# Changing an antibody Fv against HPr

The target is the phosphocarrier protein HPr from Coriobacteriaceae: MKSFAHTITDPVGLHARPAADLARFAASCASDVHVRKRGADKEVDAKSMLAIMSLGVRTHDAVEFSIEGETEADDAPALRAFCERTF

The starting Fv, with heavy (HC) and light (LC) chains each numbered sequentially: VH: QVQLQQSGPGLVKPSQTLSLTCGISGDSITNTDYEWNWLRQSPSRGLEWLGRTYFDSKWSNDYAVSMKSRITINPDTSRNQFSLQLNSVTPEDTAVYYCARDPSLRRRRPTKYPSVWGRGTLVTVSS VL: QSVLTQPPSASGTPGQRVTISCSGSSSYFELMKINWYQQVPGKPPKLLIYYNKKRASGVSDRFSGSKSGTSASLAISGLQSEDEADYYCEAYDFRINEIVFGGGTKLTVL

In silico complex, binder last:
């Protein structure tokens, strides 16, 4: 399992369009990808737009990703780079 | 083991609707591990993805932006098949059309099977 | 939108190693997973490589894939006359939720 945190700078947080973009990118990863808001117990499937939105992540909130699978060593750096470029 | 069998007319007149069907054997169209695609190939445009249908709690469709105003893909669970309808065709729609099954990555532990393609159907749009 | 670019042709002699490139203009190309297909005339495309470098079942180990930065490559070692075919790179473009293909490379075995 690989994990990392990212602070959201997108002005609408992980709502509508940012949530869809994250879900689409996560879906392109073969690993299982989960996300939680830092400090919260709720962890959701990052491949689901609706699940991501249910976290209520706002601008400047931090989220924590967990990546697990055969390709996790490749998927975790890619997901981190995606987050840094996109949120 | 899994096979895709395409059927439909090979000749369609301009302005009419192109209709093709892809039958599935060895798998179920409701298998959430997979997505069901239509593609085409022509000398002028090469290989083009047209769209897909898949089941994830409900049926969903995704279409290429270039085709979105003219295309419909419908699953038929009772016949274990899916169809392509392309409206208002022109000679530029002449191509070999393919259906294909691709693994879905939306599952937590997706099955890693290679893509399976139909044999292709040449559709000519001409008067 | 993002277009995958391939050279239109490539050539080699039997026994040589040939590489076919695939590049994208998008800054997100680095994050995409590249697949490679072989197409013999009159047949549908056949998957060779997926997820940048993984070989599909039943594909000879003479075929390998790699990806670095803005470019991906298909390598064919020990070139054989039956390798003469068209080769396509393909990726899921997550930004537009579409599957995109390169223009194809015609490989000639001299």
């Amino acid at each position: 399992m690989k994990s990392f945190a990212h602070t959201i700078t997108d002005p609408v947080g992980l709502h509508a369009r940012p949530a869809a973009d994250l879900a689409r990118f996560a879906a392109s990863c073969a690993s299982d990808v989960h996300v939680r808001k830092r400090g919260a117990d709720k962890e959701v499937d990052a491949k689901s737009m609706l699940a991501i939105m249910s976290l209520g992540v706002r601008t400047h909130d931090a989220v924590e990703f967990s990546i697990e699978g055969e390709t996790e060593a490749d998927d975790a750096p890619a997901l981190r780079a995606f987050c840094e470029r996109t949120f | 083991q899994v096979q895709l069998q395409q059927s439909g007319p090979g000749l369609v007149k301009p302005s009419q609707t192109l209709s093709l069907t892809c039958g599935i054997s060895g798998d179920s169209i409701t298998n959430t591990d997979y997505e069901w695609n239509w593609l085409r190939q022509s000398p002028s445009r090469g290989l083009e993805w047209l769209g897909r249908t898949y089941f994830d709690s409900k049926w969903s469709n995704d279409y290429a932006v270039s085709m979105k105003s003219r295309i419909t893909i419908n699953p038929d669970t009772s016949r274990n098949q899916f169809s392509l309808q392309l409206n208002s065709v022109t000679p530029e729609d002449t191509a070999v059309y393919y259906c294909a099954r691709d693994p879905s990555l939306r599952r937590r532990r997706p099955t890693k099977y290679p893509s399976v393609w139909g044999r292709g159907t040449l559709v000519t749009v001409s008067s | 939108q993002s277009v995958l670019t391939q050279p239109p042709s490539a050539s080699g002699t039997p026994g040589q190693r040939v590489t076919i490139s695939c590049s994208g203009s998008s800054s997100y190309f680095e994050l995409m997973k590249i697949n490679w297909y072989q197409q013999v005339p009159g047949k549908p495309p056949k998957l060779l490589i997926y997820y940048n470098k993984k070989r599909a079942s039943g594909v000879s180990d003479r075929f390998s894939g790699s990806k670095s930065g803005t470019s991906a490559s298909l390598a064919i070692s020990g070139l054989q006359s039956e390798d003469e075919a068209d080769y396509y790179c393909e990726a899921y473009d997550f930004r537009i939720n579409e599957i995109v293909f390169g223009g194809g490379t015609k490989l000639t075995v001299l």

All structures and outcomes here are computed predictions, not experimental measurements.

## HC R106G/HC R109K/LC Y28F

Does this variant bind more strongly than the starting design?

Prediction: Yes, stronger binding results, and it becomes the parent. In CDR-L1, LC Phe28 gives up tyrosine's hydrogen bond to the target's Thr86 and lies against its Arg85, while LC Leu31 loses target Ala81. In CDR-H3, HC Gly106 and HC Lys109 only graze HPr, like the arginines before them. No single change can take the credit.

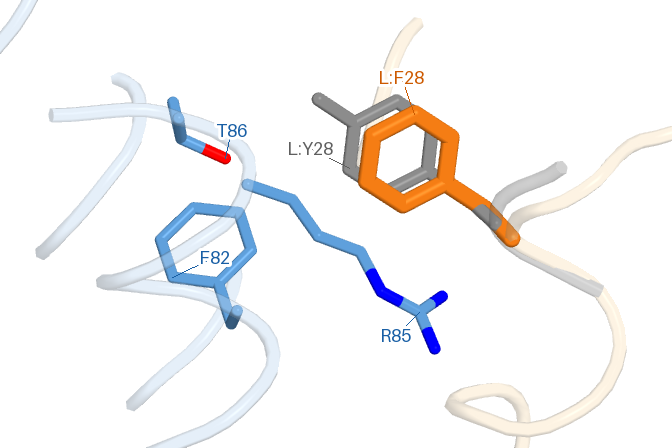
LC Y28F near target Phe82, Arg85 and Thr86, with the old side chain gray, the new one orange and target residues blue. In every panel, a dashed line is a polar contact in that particular model; the text follows the consensus of the predictions, so the two can differ.

## HC R108W/LC K33S/LC F94I

In what direction, if any, would these changes move binding?

Prediction: Sharply downward, with no reliable placement of the Fv. In the parent, LC Phe94 of CDR-L3 covers the target's Phe25 and Phe82, while HC Arg108 and LC Lys33 make glancing contacts. Isoleucine may cover those rings poorly, but the cause is unresolved.

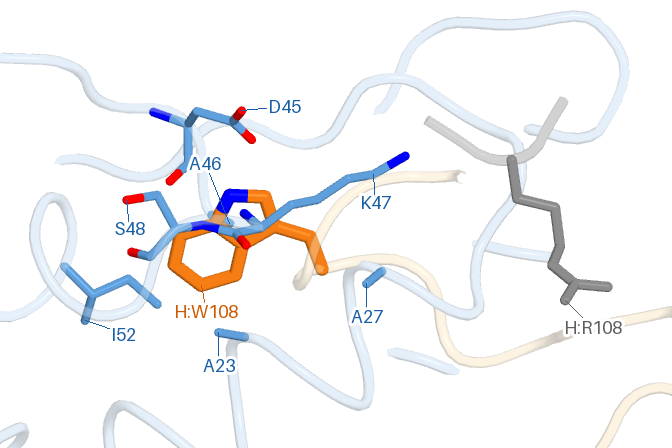
HC R108W, laid onto the parent's pose, near target Ala27, Asp45 and Lys47.

## HC P110L/HC Y113P/LC R95I

I'm curious: do these changes leave HPr bound more firmly?

Prediction: Yes, more firmly, and this is the new parent. HC Leu110 rests on target Ala30 as proline did, HC position 113 still lacks steady contact, and LC position 95 still brushes target Arg24. Elsewhere, LC Phe28 gains target Phe82 and HC Leu105 loses target Ala27. The added aromatic contact may help, as may removing a positive charge beside Arg24.

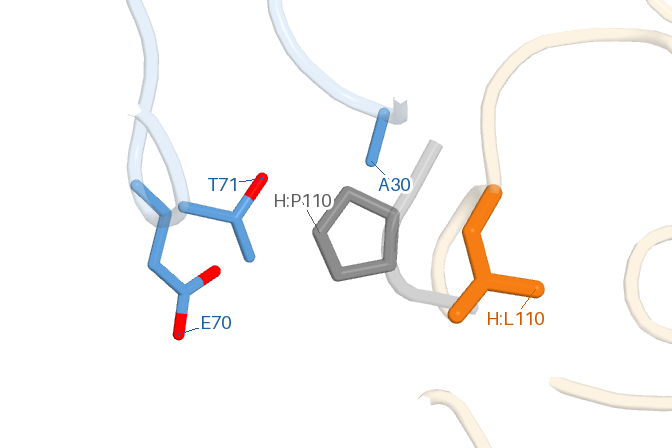
HC P110L near target Ala30, Glu70 and Thr71.

## LC F28Q/LC L31T/LC Y51V

Would this variant bind more weakly than the parent, or more strongly?

Prediction: Much more weakly. LC Gln28 leaves target Phe82, and LC Thr31 loses target Phe25 and Ala78, suggesting that polar side chains suit this greasy helical patch poorly. In CDR-L2, LC Val51 cannot make tyrosine's hydrogen bonds to target Asp75 and the Ala30 backbone. The bonds to target Arg85 also go, and new polar contacts from LC Lys33 and LC Asn52 do not compensate.

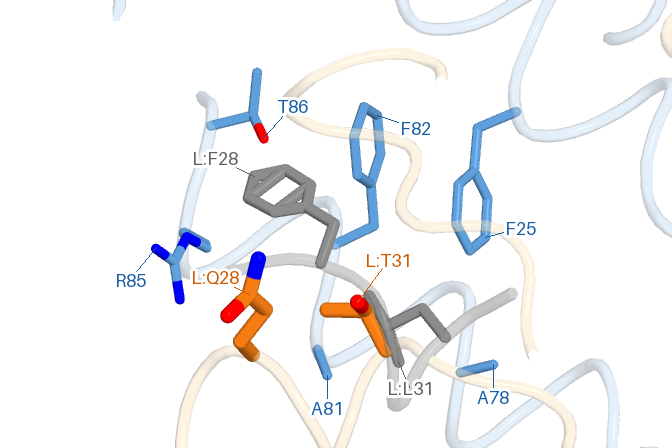
LC L31T and LC F28Q near target Phe25, Ala78, Phe82 and Arg85.

## LC S27N

True or false: LC S27N strengthens binding.

Prediction: False; binding is essentially unchanged, and the parent stays. This CDR-L1 residue hydrogen-bonds to target Arg85 through its backbone, which asparagine offers just as serine does.

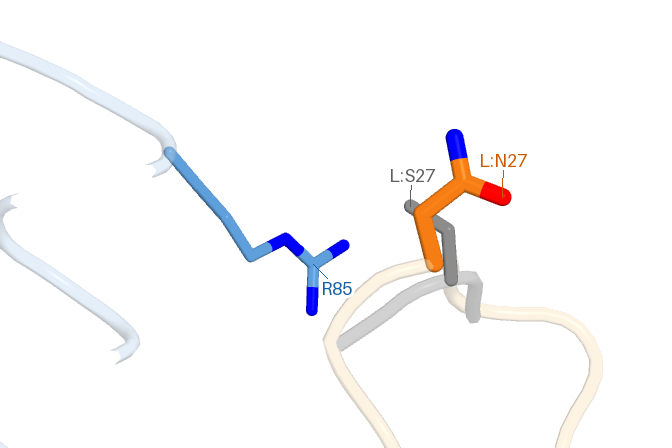
LC S27N beside target Arg85.

## LC K54R/LC F94Y/LC N97E

Do these changes bring stronger binding than the parent's?

Prediction: No, binding weakens greatly. LC Arg54 keeps the salt bridge to target Glu70, and LC Glu97 forms one with target Arg24. However, LC Tyr94 hydrogen-bonds to target Ser28 and loses Arg24 and Phe82, and LC Phe28 also leaves Phe82. The new polar bonds seem a poor exchange for that nonpolar cover.

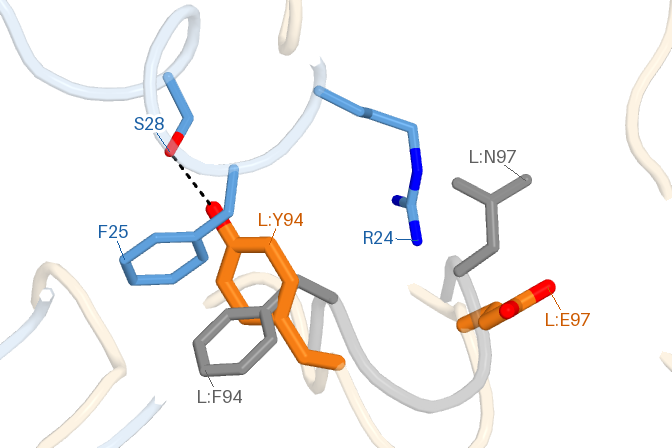
LC F94Y and LC N97E near target Arg24, Phe25 and Ser28, with the parent laid onto the new pose.

## HC R107D/LC S27P/LC Y51Q

Which way, if any, would this variant move binding?

Prediction: Far downward. LC Pro27 keeps the backbone bond to target Arg85, and HC position 107 remains marginal. LC Gln51 merely skims target Ala30 and Thr71, losing tyrosine's packing and hydrogen bonds. That is the likeliest cost, despite a new salt bridge from LC Lys33 to target Asp75.

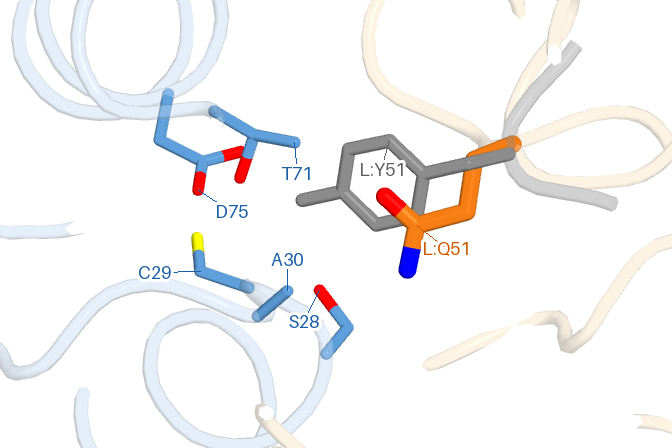
LC Y51Q near target Ala30, Thr71 and Asp75.

## HC R107H/HC K109Q/LC Y51F

What do you think: is HPr held more firmly with these changes?

Prediction: No, far less firmly. Both HC positions lose their faint contacts, and LC Phe51 makes no lasting contact despite keeping the ring. Tyrosine's hydroxyl may anchor that ring by target Ala30 and Asp75, although the HC changes could share the blame.

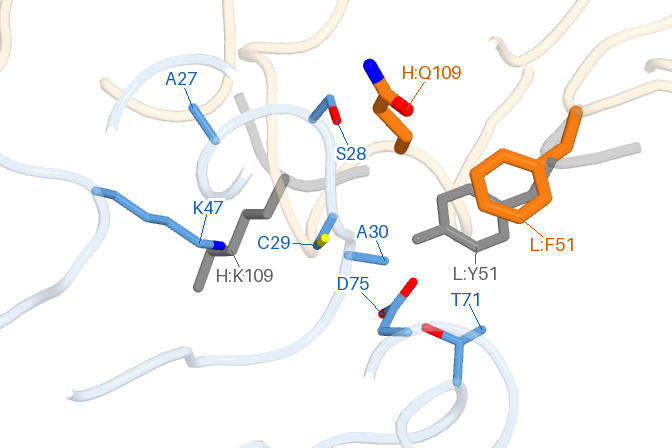
LC Y51F and HC K109Q near target Ala30, Lys47, Thr71 and Asp75.

## HC R108M/LC S27T/LC K33L

Would binding be weaker with these changes, or stronger?

Prediction: Much weaker, and the complex cannot be modelled with confidence. The parent's contacts here, either slight or through the backbone, do not explain this. LC Lys33 lies near target Ser28 and Asp75, and both its replacements, serine and leucine, accompany an uncertain pose. Its charge may matter, but HC Arg108 changes both times too.

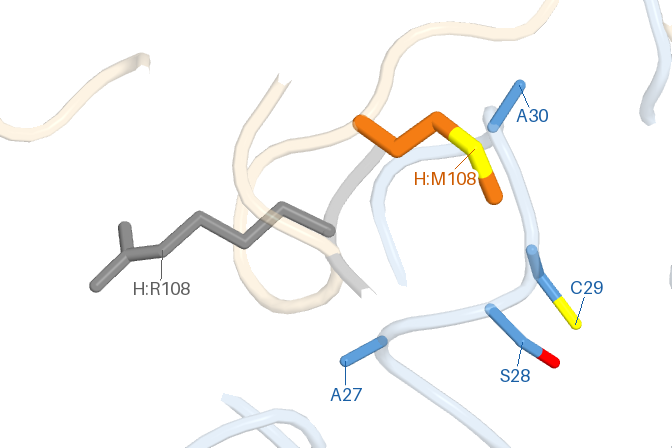
HC R108M, laid onto the parent's pose, near target Ala27, Ser28 and Ala30.

## LC F28V/LC E30S/LC I95L

True or false: this variant binds more strongly.

Prediction: False; binding gets much weaker. The smaller LC Val28 loses target Phe82 and hardly reaches Arg85, while neutral LC Ser30 forfeits the salt bridge to that arginine. LC Leu95 grazes target Arg24 as before, so the looser hold around Arg85 is the probable cause.

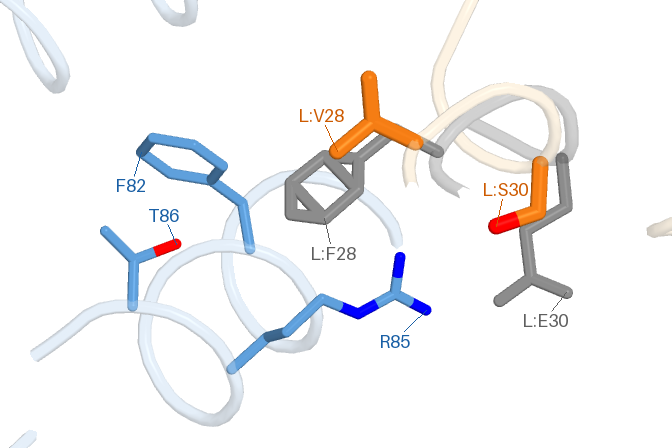
LC F28V and LC E30S near target Phe82, Arg85 and Thr86.

## HC R108Q/LC F94P/LC I95N

Do these changes give stronger binding than the parent's?

Prediction: No, binding weakens markedly. LC Pro94 keeps target Phe25 but loses Arg24 and Phe82, and LC Asn95 drifts out of contact. HC Gln108 settles against target Ser28 and Ala30, and HC Leu110 gains target Glu70, but these apparently cannot replace the phenylalanine's broad ring.

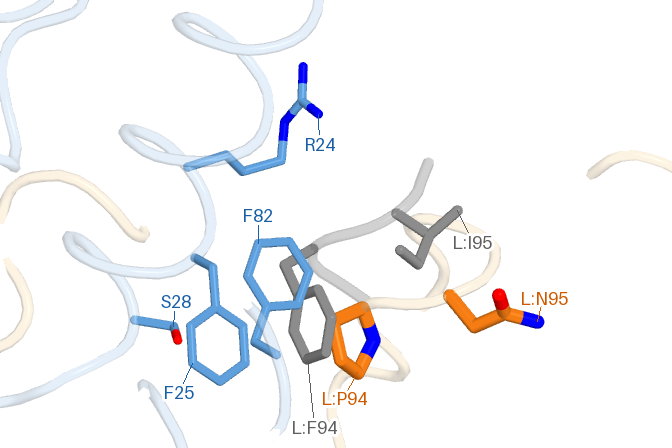
LC F94P and LC I95N near target Arg24, Phe25 and Phe82.

## HC R107F/LC K54G/LC I95W

In what direction, if any, would this variant shift binding?

Prediction: Steeply downward. LC Trp95 adds packing against target Asp21, Phe82 and Thr86, while HC Phe107 stays peripheral. LC Gly54 has no side chain to pair with target Glu70. Losing that salt bridge may outweigh the new contacts, or the bulky rings may fit awkwardly.

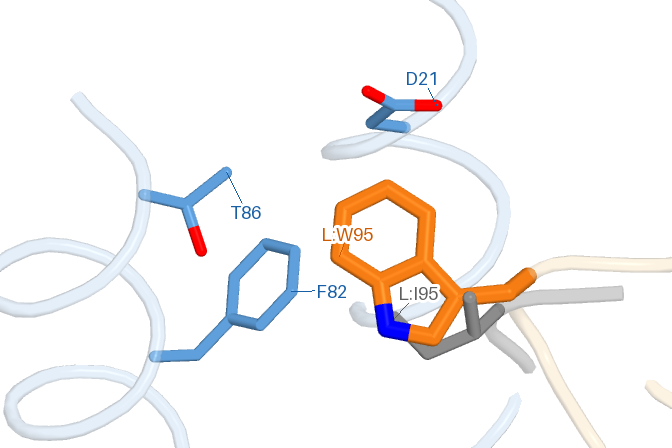
LC I95W near target Asp21, Phe82 and Thr86.

## LC E30L/LC Y51T/LC N97T

I'd welcome your view: do these changes tighten the hold on HPr?

Prediction: No, the hold is far looser, and no dependable binding arrangement emerges. Leucine cannot make LC Glu30's salt bridge to target Arg85, and threonine lacks LC Tyr51's reach toward target Asp75. LC Asn97, which rests on target Arg24, also goes. Removing several anchors together plausibly explains the result.

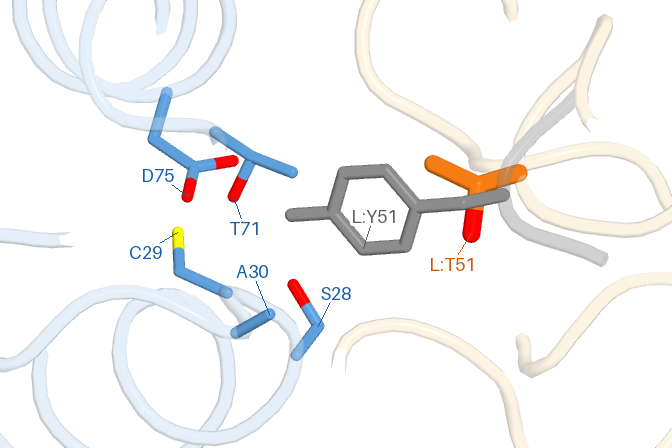
LC Y51T near target Ala30, Thr71 and Asp75.

## HC S104A

Would HC S104A bind more weakly than the parent, or more strongly?

Prediction: More strongly, and it becomes the parent. Neither serine nor alanine here contacts HPr steadily, yet the neighbours respond. HC Leu105 regains target Ala27, HC Gly106 forms a backbone-to-backbone hydrogen bond with it, and HC Arg108 makes a salt bridge to Asp32 on a target strand. This lone change earns the credit, probably by favoring a better-fitting CDR-H3 shape.

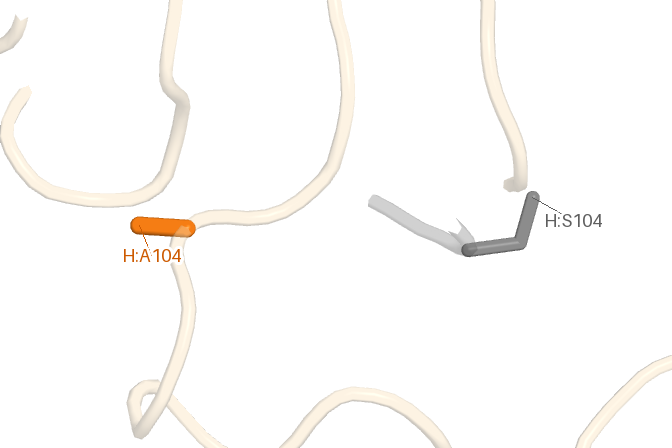
HC S104A, with the parent laid onto the new pose and no target residue close enough to draw.

## HC Y34F/HC R108K/LC S27D

True or false: these changes strengthen binding.

Prediction: False; binding stays about the same, so the parent remains. HC position 34, in CDR-H1, has no steady contact either way, and LC Asp27 preserves the backbone bond to target Arg85. HC Lys108 lies against target Asp32 without arginine's salt bridge.

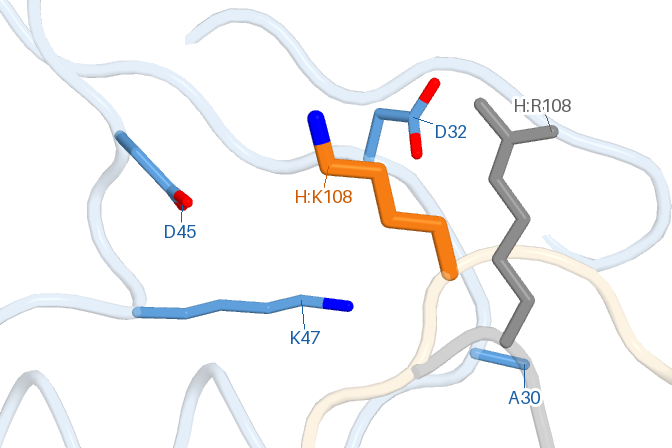
HC R108K near target Ala30, Asp32 and Lys47.

## HC R108K

Does HC R108K alone bring stronger binding?

Prediction: No; binding roughly matches that of the parent, which is kept. HC Lys108 loses the salt bridge to target Asp32 and only brushes Ala30. The bridge therefore seems dispensable, at least while the positive charge remains.

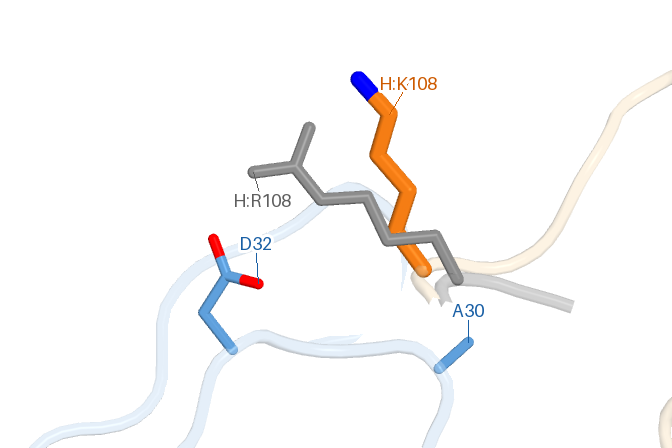
HC R108K near target Ala30 and Asp32.

## What HPr wants from a binder

The best design carries HC S104A/R106G/R109K/P110L/Y113P and LC Y28F/R95I. It has a confidently modelled interface and is predicted to bind far better than the start.

Its sequence: VH: QVQLQQSGPGLVKPSQTLSLTCGISGDSITNTDYEWNWLRQSPSRGLEWLGRTYFDSKWSNDYAVSMKSRITINPDTSRNQFSLQLNSVTPEDTAVYYCARDPALGRRKLTKPPSVWGRGTLVTVSS VL: QSVLTQPPSASGTPGQRVTISCSGSSSFFELMKINWYQQVPGKPPKLLIYYNKKRASGVSDRFSGSKSGTSASLAISGLQSEDEADYYCEAYDFIINEIVFGGGTKLTVL

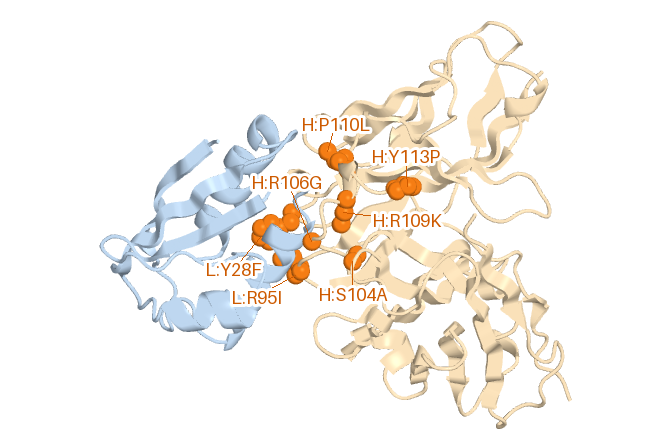
The final complex, with the target pale blue, the binder pale orange and side chains that differ from the start as orange spheres.

The predictions favor nonpolar cover over the target's helical Phe25, Ala78 and Phe82, supplied by LC Phe28, LC Leu31 and LC Phe94. Around that patch, they favor LC Tyr51 bonding to target Asp75 and the Ala30 backbone, an acid at LC position 30 for target Arg85, and a base at LC position 54 for target Glu70. LC Lys33, which hydrogen-bonds to target Ser28 in the final model, also looks worth keeping. These preferences are inferred from changes made in groups.

In CDR-H3, the predictions favor HC Ala104, with HC Leu105 and HC Gly106 meeting target Ala27. LC position 27 accepts serine, asparagine or aspartate, and HC position 108 accepts arginine or lysine.

They argue against shrinking the nonpolar core residues or making them polar, replacing LC Tyr51, or removing the light chain's salt bridges, even when new contacts appear elsewhere.